The target is a DUF1653 domain-containing protein from Candidatus Woesebacteria.

Target sequence: MDHSTKKLDQQIAQAIQKVDIGGVYYHYKNSEKFYVVESVGFLEATEEVCVVYRALYDKGIVWVRTLENFIEKIGDTSRFVKVS

Starting antibody Fv, with heavy (HC) and light (LC) chains each numbered sequentially: VH: QVQLLESGGKLVKPGGSLRLSCAASGFTLNDYNMIWIRQAPGKGLEWISYIVAGTDFKIYADSLMGRFTISRDNAKNSLYLQMNSLRTEDTAVYYCARLTLIDDEDTGETYVIKHWGQGTLVTVSS VL: DIVMTQSPLSLPVTPGEPASISCRSSQSLLNPDGSNRLEWYLQKPGQSPQLLIYLASNRFSGVPDRFSGSGSGTDFTLKISRVEAEDAGVYYCMQRLRFPQTFGGGTKVEIK

Folding the sequences together gives this model.
């Protein structure tokens, strides 16, 4: 049995508890620039969990950040704030 | 030339429904974030609904969630506000407005409400 | 919700004299990037609102330089250095820091 696969599965399960796939967020510096989280996955080289998200403005650039960076607290707010 | 023209405002009874329209000209409506703002007679301005450009993502004032629905029809270049279960406190002039991105070297990027329609009056009364 | 409070409610002004309008927010409008997310609008009689000031102090394109905005955090001021007849109307502040975005109650400027 591949123990590495079980660990990666657990990391994904934990990630989707912290970030909503399909959820819409804004960056704390501009509450009117929106992003949709399209998926979570791994950076292959490091096996870090990453969030793949797309801008809902301009050309819709797709961005990637580590999960830890995406959910990071900046003072009393999160780097990305879910809209609702 | 950017223009927004609201229509559909009229007298309706409490509990009734009404759909407001906002015809856009001089720009492609789907390329811009759009909002509805209302103003009760003799009162201030109230933001009520927001739709994100190029998407079906919508934001509503909490007190109005479930009764009002913002939408657009790209073929008609028009924005809509469907209002259900109307109450006397919904009596207002309703404005549609377009957000415009300003990219300033000193302040960075920000949205402002540059273009407003002329408004349409909704009266909810027995 | 962020409550926006304006004063005075009504402001009669003699043409050529200065005017000052206050806006206070229930929470700081200072964004982490250092900007204050506060706008000023003028609604002239029978018209829809028009933007005057964004980010607390930046004059929107085409707005006369007699209008100036200042303040930070929770306290903001719009000043008109020499009021003209066309400045009559209701002035609103608006916060755009977070949803729901909210307006002040308005200040009616009347020309005496």

None of these binders has been made or tested; all structures and binding effects are predictions.

The first variant combines HC Y50H and HC D104S, which basically push predicted binding downward. HC Tyr50 hydrogen-bonds to target Glu32 and packs against it and Phe34, while HC Asp104 has no stable contact. The variant cannot be placed reliably on the target, so the cause is uncertain.

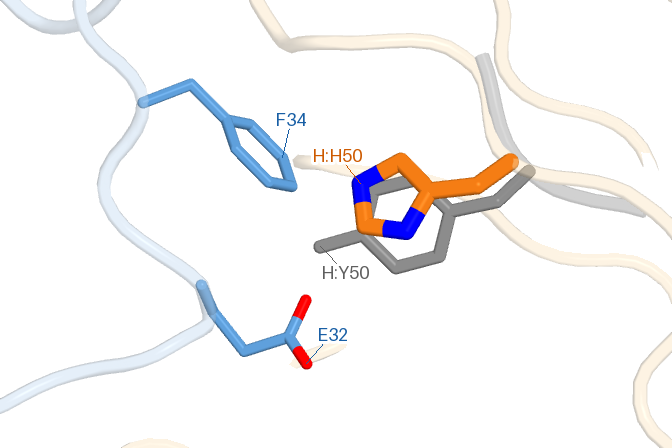
HC Y50H beside target Glu32 and Phe34, with the old side chain gray, the new one orange and target residues blue. Each close-up shows one of several predicted models, with close polar atoms joined by dashes; some don't hold up in repeat predictions, and the text doesn't count them.

HC N33D, LC F99W and LC Q101R seem to enhance predicted affinity greatly, and this variant becomes the parent sequence. LC Phe99 lay against target Glu32 and Phe34; the larger tryptophan packs against Tyr26 and Phe34 and hydrogen-bonds to the Ser31 backbone. LC Arg101 replaces glutamine's hydrogen bond to target Glu32 with a salt bridge and also bonds to Ser31. HC residue 33 remains peripheral. Aromatic packing and charge pairing plausibly outweigh the lost bond from HC Tyr50 to Glu32, though no edit is tested alone.

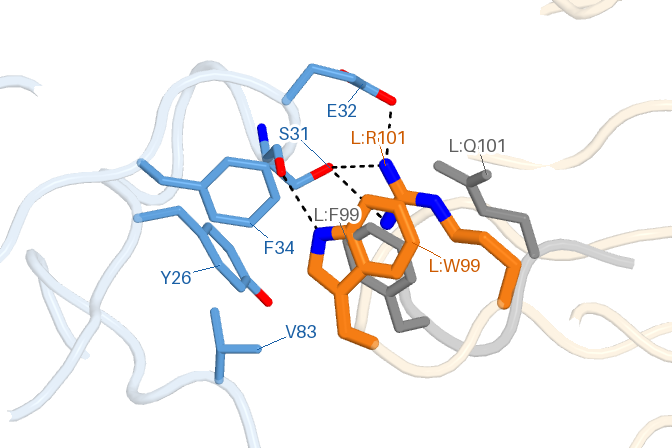
LC F99W and Q101R with target Tyr26, Ser31, Glu32, Phe34 and Val83.

HC D104S with LC L97Q strengthens predicted binding, and both edits are carried forward. HC residue 104 stays off the interface, and LC residue 97 bonds to target Tyr26 through its backbone with either side chain. The benefit may be indirect: LC Asn31 gains a hydrogen bond to the target Tyr28 backbone, and LC Asp33 now rests against target Lys29.

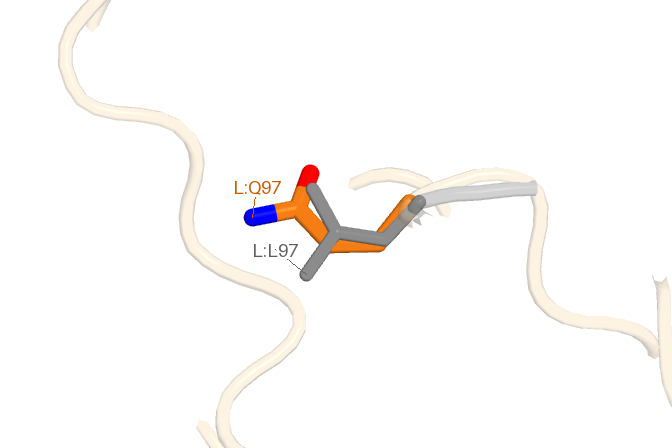
LC L97Q, with no target residue near enough to be drawn.

Once HC D33I and LC D33I are in the sequence, affinity is expected to be much lower. The HC position still only grazes target Glu32, and the LC position still packs against target Lys29. These contacts explain little, although an aspartate may suit the nearby positive lysine better than isoleucine does.

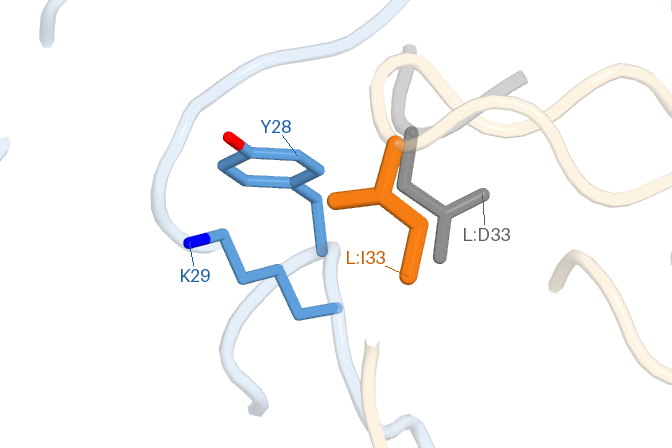
LC D33I near target Tyr28 and Lys29.

Between the parent sequence and the variant with HC Y50H and LC R98G, the better predicted binder is the parent. Histidine gives up the packing of HC Tyr50 against target Phe34, and glycine has no side chain to replace the hydrogen bond from LC Arg98 to target Thr77. Either loss could contribute.

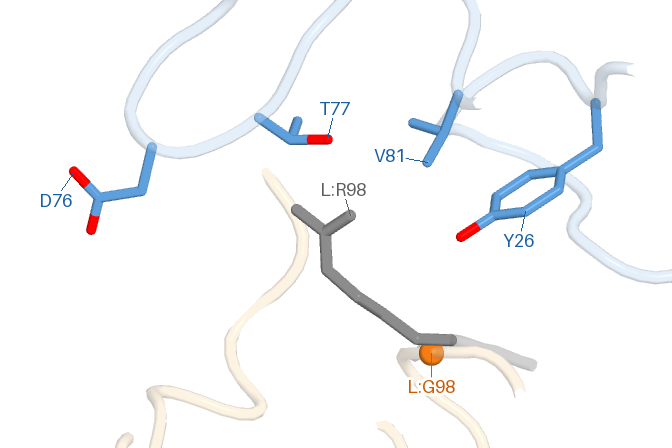
LC R98G with target Tyr26, Asp76, Thr77 and Val81.

Basically, HC Y50H with HC I113T leaves predicted binding about where it was, and the parent sequence stays. HC His50 again makes only glancing contact, and HC residue 113 has no lasting contact in either form. Unless the threonine compensates, packing between HC Tyr50 and target Phe34 is dispensable, which points to LC R98G as the costlier edit in the previous variant.

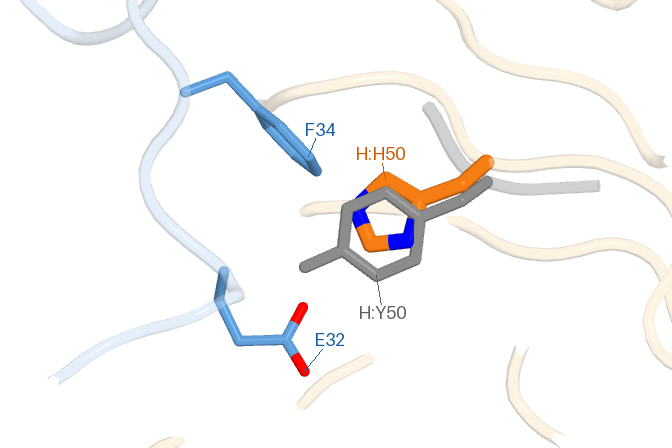
HC Y50H near target Glu32 and Phe34.

LC R37V, R96Y and R101L together seem to diminish predicted affinity sharply. In the parent sequence, LC Arg37 bonds to the target Lys29 backbone, while LC Arg96 and Arg101 form salt bridges with target Glu32. No dependable binding mode emerges for the variant, but uncharged replacements would leave that carboxylate without its positive partners.

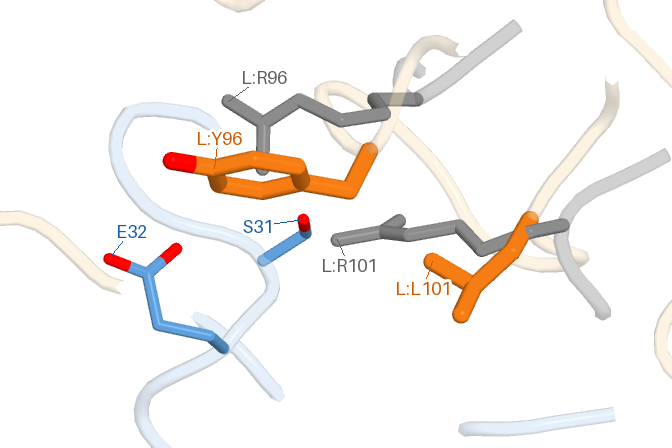
LC R96Y and R101L with target Ser31 and Glu32.

The combination of HC T55V, LC N31P and LC Q97S weakens predicted binding. HC Val55 gains packing against target Tyr57, and LC Ser97 keeps the backbone bond to target Tyr26. Proline, however, lacks the amide with which LC Asn31 bonds to the target Tyr28 backbone, and LC Asp33 slips off target Lys29. Disturbance of this LC loop is the likeliest cost.

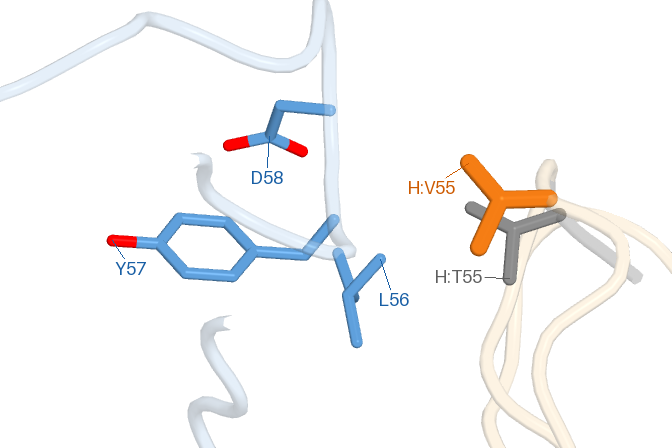
HC T55V beside target Leu56, Tyr57 and Asp58.

With HC F57Y and LC R98Q in place, expected affinity is lower. Tyrosine preserves the packing of HC Phe57 against target Val24, Phe34 and Leu56, though neighboring HC Val52 loses target Tyr57. Glutamine, like glycine earlier, fails to bond to target Thr77, suggesting that the reach of LC Arg98 matters.

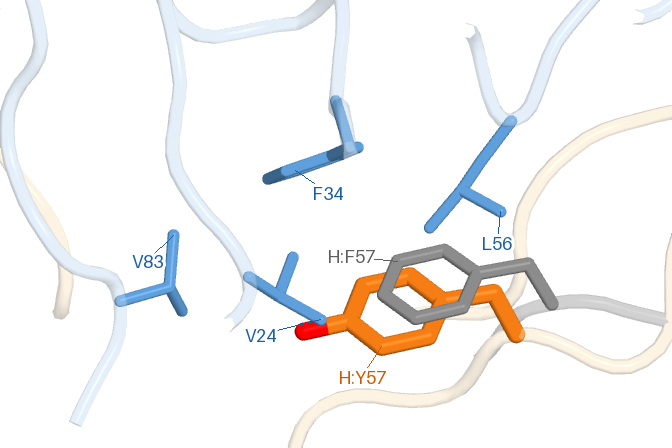
HC F57Y with target Val24, Phe34, Leu56 and Val83.

Of the parent sequence and the variant carrying HC T55V, F57V and Y111N, the parent is by far the better predicted binder. HC Val57 retains only Val24 of the target's hydrophobic patch, and HC Val55 merely brushes target Leu56. HC Asn111 gains a hydrogen bond to target Glu32 but loses the tyrosine's bond to Lys33. The smaller side chains probably cover the surface less well.

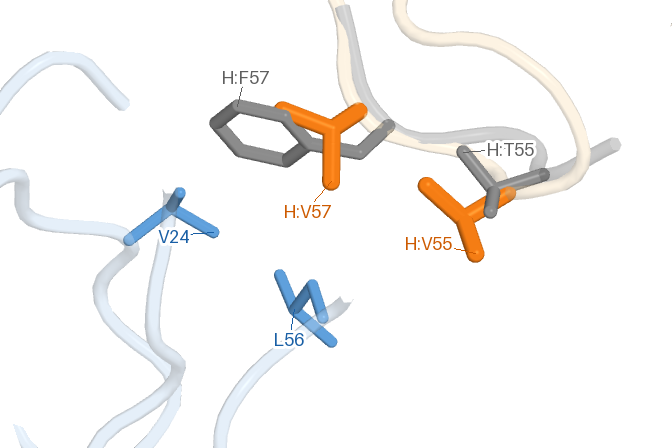
HC F57V and T55V near target Val24 and Leu56, with the old binder superimposed on the new pose.

HC D33H, LC D33F and LC R101N basically drive predicted binding far downward. The variant has no trustworthy placement, so its contacts are unknown. It removes the arginine that pairs with target Glu32 and the aspartate beside target Lys29, so poorer charge matching is a reasonable guess.

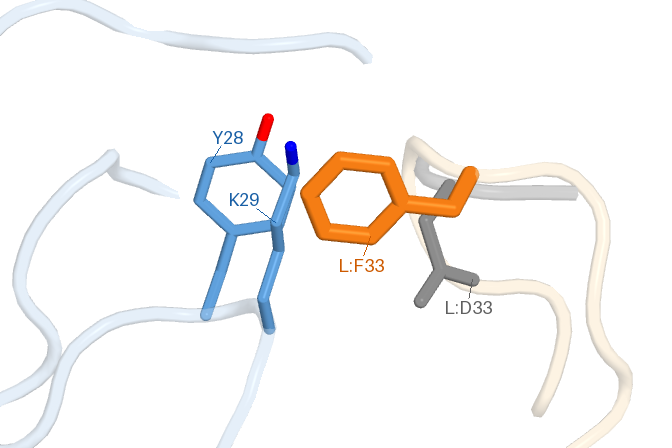
LC D33F near target Tyr28 and Lys29, with the variant superimposed on the earlier design's pose.

HC Y32H with LC W99L appears to reduce modelled affinity substantially. HC residue 32 has no persistent contact before or after. LC Leu99 still packs against target Tyr26 and Phe34 and adds Val83, but the tryptophan's bonds to Ser31 and Ser84 disappear. Hydrophobicity alone seems a poor substitute for a broad ring that can also donate a hydrogen bond.

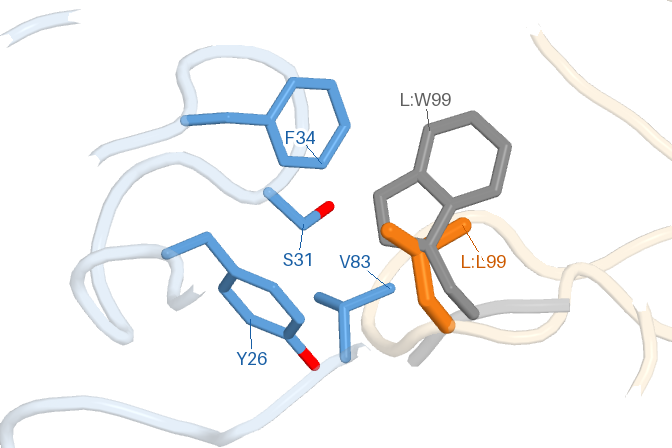
LC W99L with target Tyr26, Ser31, Phe34 and Val83.

HC L99K, HC Y111N and LC R37W greatly weaken predicted binding. HC Lys99 turns leucine's packing against target Glu32 into a salt bridge, but HC Asn111 loses the bond to target Lys33. LC Trp37 trades arginine's bond to the target Lys29 backbone for packing against Asn30 and Glu32. Another positive charge may add little where arginines already engage the glutamate.

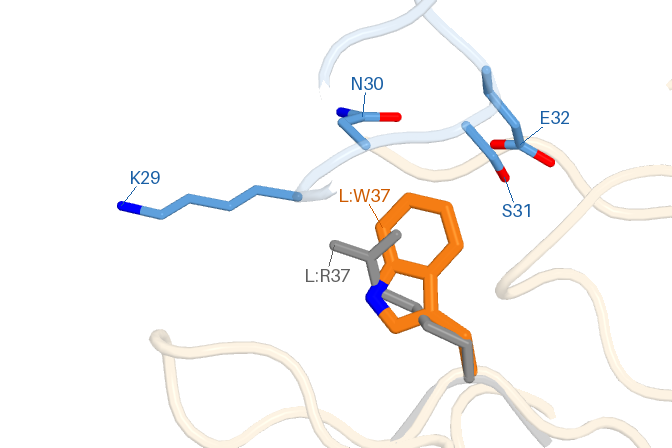
LC R37W with target Lys29, Asn30, Ser31 and Glu32, with the old binder superimposed on the new pose.

Once HC Y111Q and LC R96I are introduced, computed affinity is much lower. LC Ile96 keeps the backbone bond to target Ser31 but cannot form a salt bridge with Glu32. HC Gln111 bonds to that glutamate through its backbone, giving up the tyrosine's packing and its bond to target Lys33. Neutral hydrogen bonds apparently do not make up for these losses.

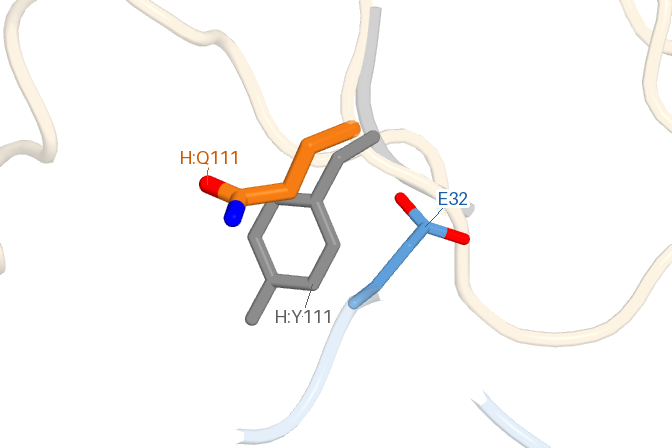
HC Y111Q beside target Glu32, with the old binder superimposed on the new pose.

Set against the variant with HC V52F, HC F57Y and LC W99L, the parent sequence is predicted to bind far better. HC Phe52 extends valine's contacts to target Glu32 and Leu56, and HC Tyr57 holds the hydrophobic patch. However, LC Leu99 loses target Tyr26 and the tryptophan's hydrogen bonds, and HC Leu99 and Tyr111 stop packing against Glu32. The added bulk may displace neighbors, though losing the tryptophan could be enough.

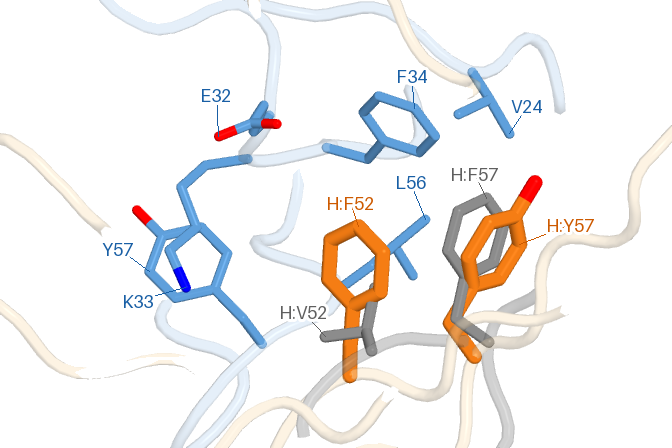
HC V52F and F57Y with target Val24, Glu32, Lys33, Phe34, Leu56 and Tyr57.

In essence, HC F57L with LC P32S pushes predicted binding steeply downward. The edits remove the ring covering target Val24, Phe34 and Leu56 and the proline nestled against target Tyr28, Ile74 and Thr77. Both may be packing anchors, but the variant's position is too uncertain to tell what replaces them.

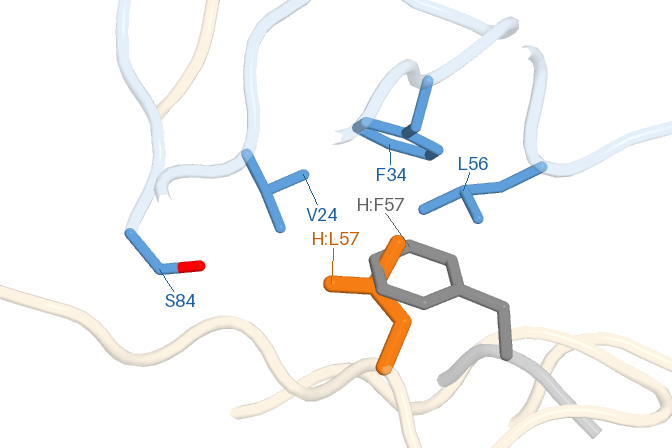
HC F57L with target Val24, Phe34, Leu56 and Ser84.

HC Y111W and LC R37Y seem to diminish predicted affinity markedly. HC Trp111 still packs against target Glu32 but loses the bond to Lys33, and LC Tyr37 only skims target Lys29, where arginine bonded to the backbone. Well-placed polar groups appear to matter more here than aromatic surface.

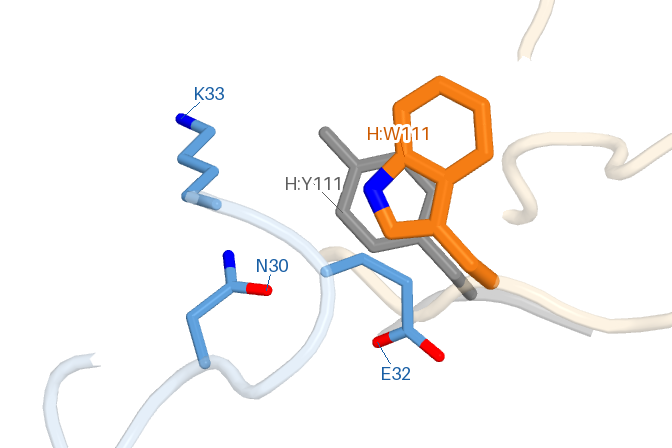
HC Y111W with target Asn30, Glu32 and Lys33.

HC F57I with LC R96V strongly weakens predicted binding, and the antibody shifts on the target. HC Ile57 keeps only Leu56 of the target patch, while LC Val96 retains the backbone bond to target Ser31 without the Glu32 salt bridge. Both losses echo earlier variants, though their shares cannot be separated.

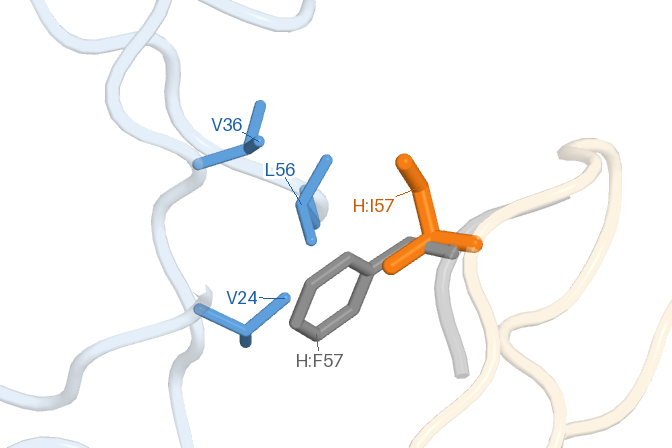
HC F57I near target Val24, Val36 and Leu56, with the old binder superimposed on the new pose.

The best design overall carries HC N33D and D104S with LC L97Q, F99W and Q101R. It is predicted to bind far better than the starting antibody, with moderate confidence in the modelled interface.

Final sequence: VH: QVQLLESGGKLVKPGGSLRLSCAASGFTLNDYDMIWIRQAPGKGLEWISYIVAGTDFKIYADSLMGRFTISRDNAKNSLYLQMNSLRTEDTAVYYCARLTLIDSEDTGETYVIKHWGQGTLVTVSS VL: DIVMTQSPLSLPVTPGEPASISCRSSQSLLNPDGSNRLEWYLQKPGQSPQLLIYLASNRFSGVPDRFSGSGSGTDFTLKISRVEAEDAGVYYCMQRQRWPRTFGGGTKVEIK

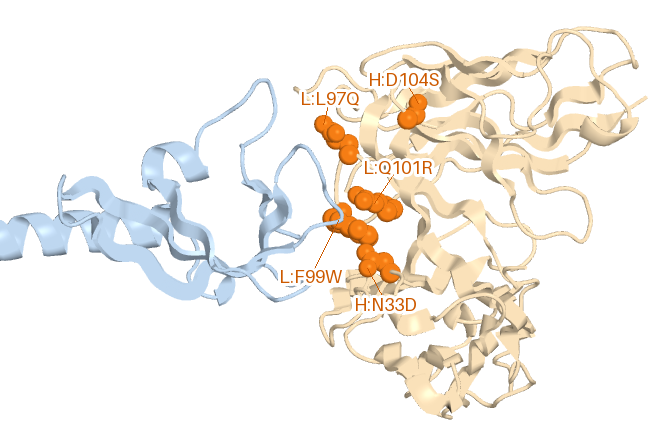
The final complex, with the target pale blue, the binder pale orange and side chains that differ from the start as orange spheres.

The predictions favor a binder that surrounds the target loop from Tyr28 to Lys33 with polar partners. Arginines at LC 96 and 101 pair with target Glu32, and HC Tyr111 packs against it while bonding to Lys33. LC Asn31 and Arg37 bond to the loop's backbone, and LC Asp33 lies beside Lys29. Nearby, LC Pro32 supplies compact packing and LC Arg98 reaches target Thr77.

On the target's strands, the predictions favor aromatic cover: tryptophan at LC 99 against Tyr26 and Phe34, and phenylalanine at HC 57 against Val24, Phe34 and the adjoining Leu56. HC 50 appears more tolerant. Because every edit came with others, these preferences are inferences, but they argue against neutralizing the arginines, replacing those rings with smaller aliphatic groups, or trading hydrogen bonds for bulk.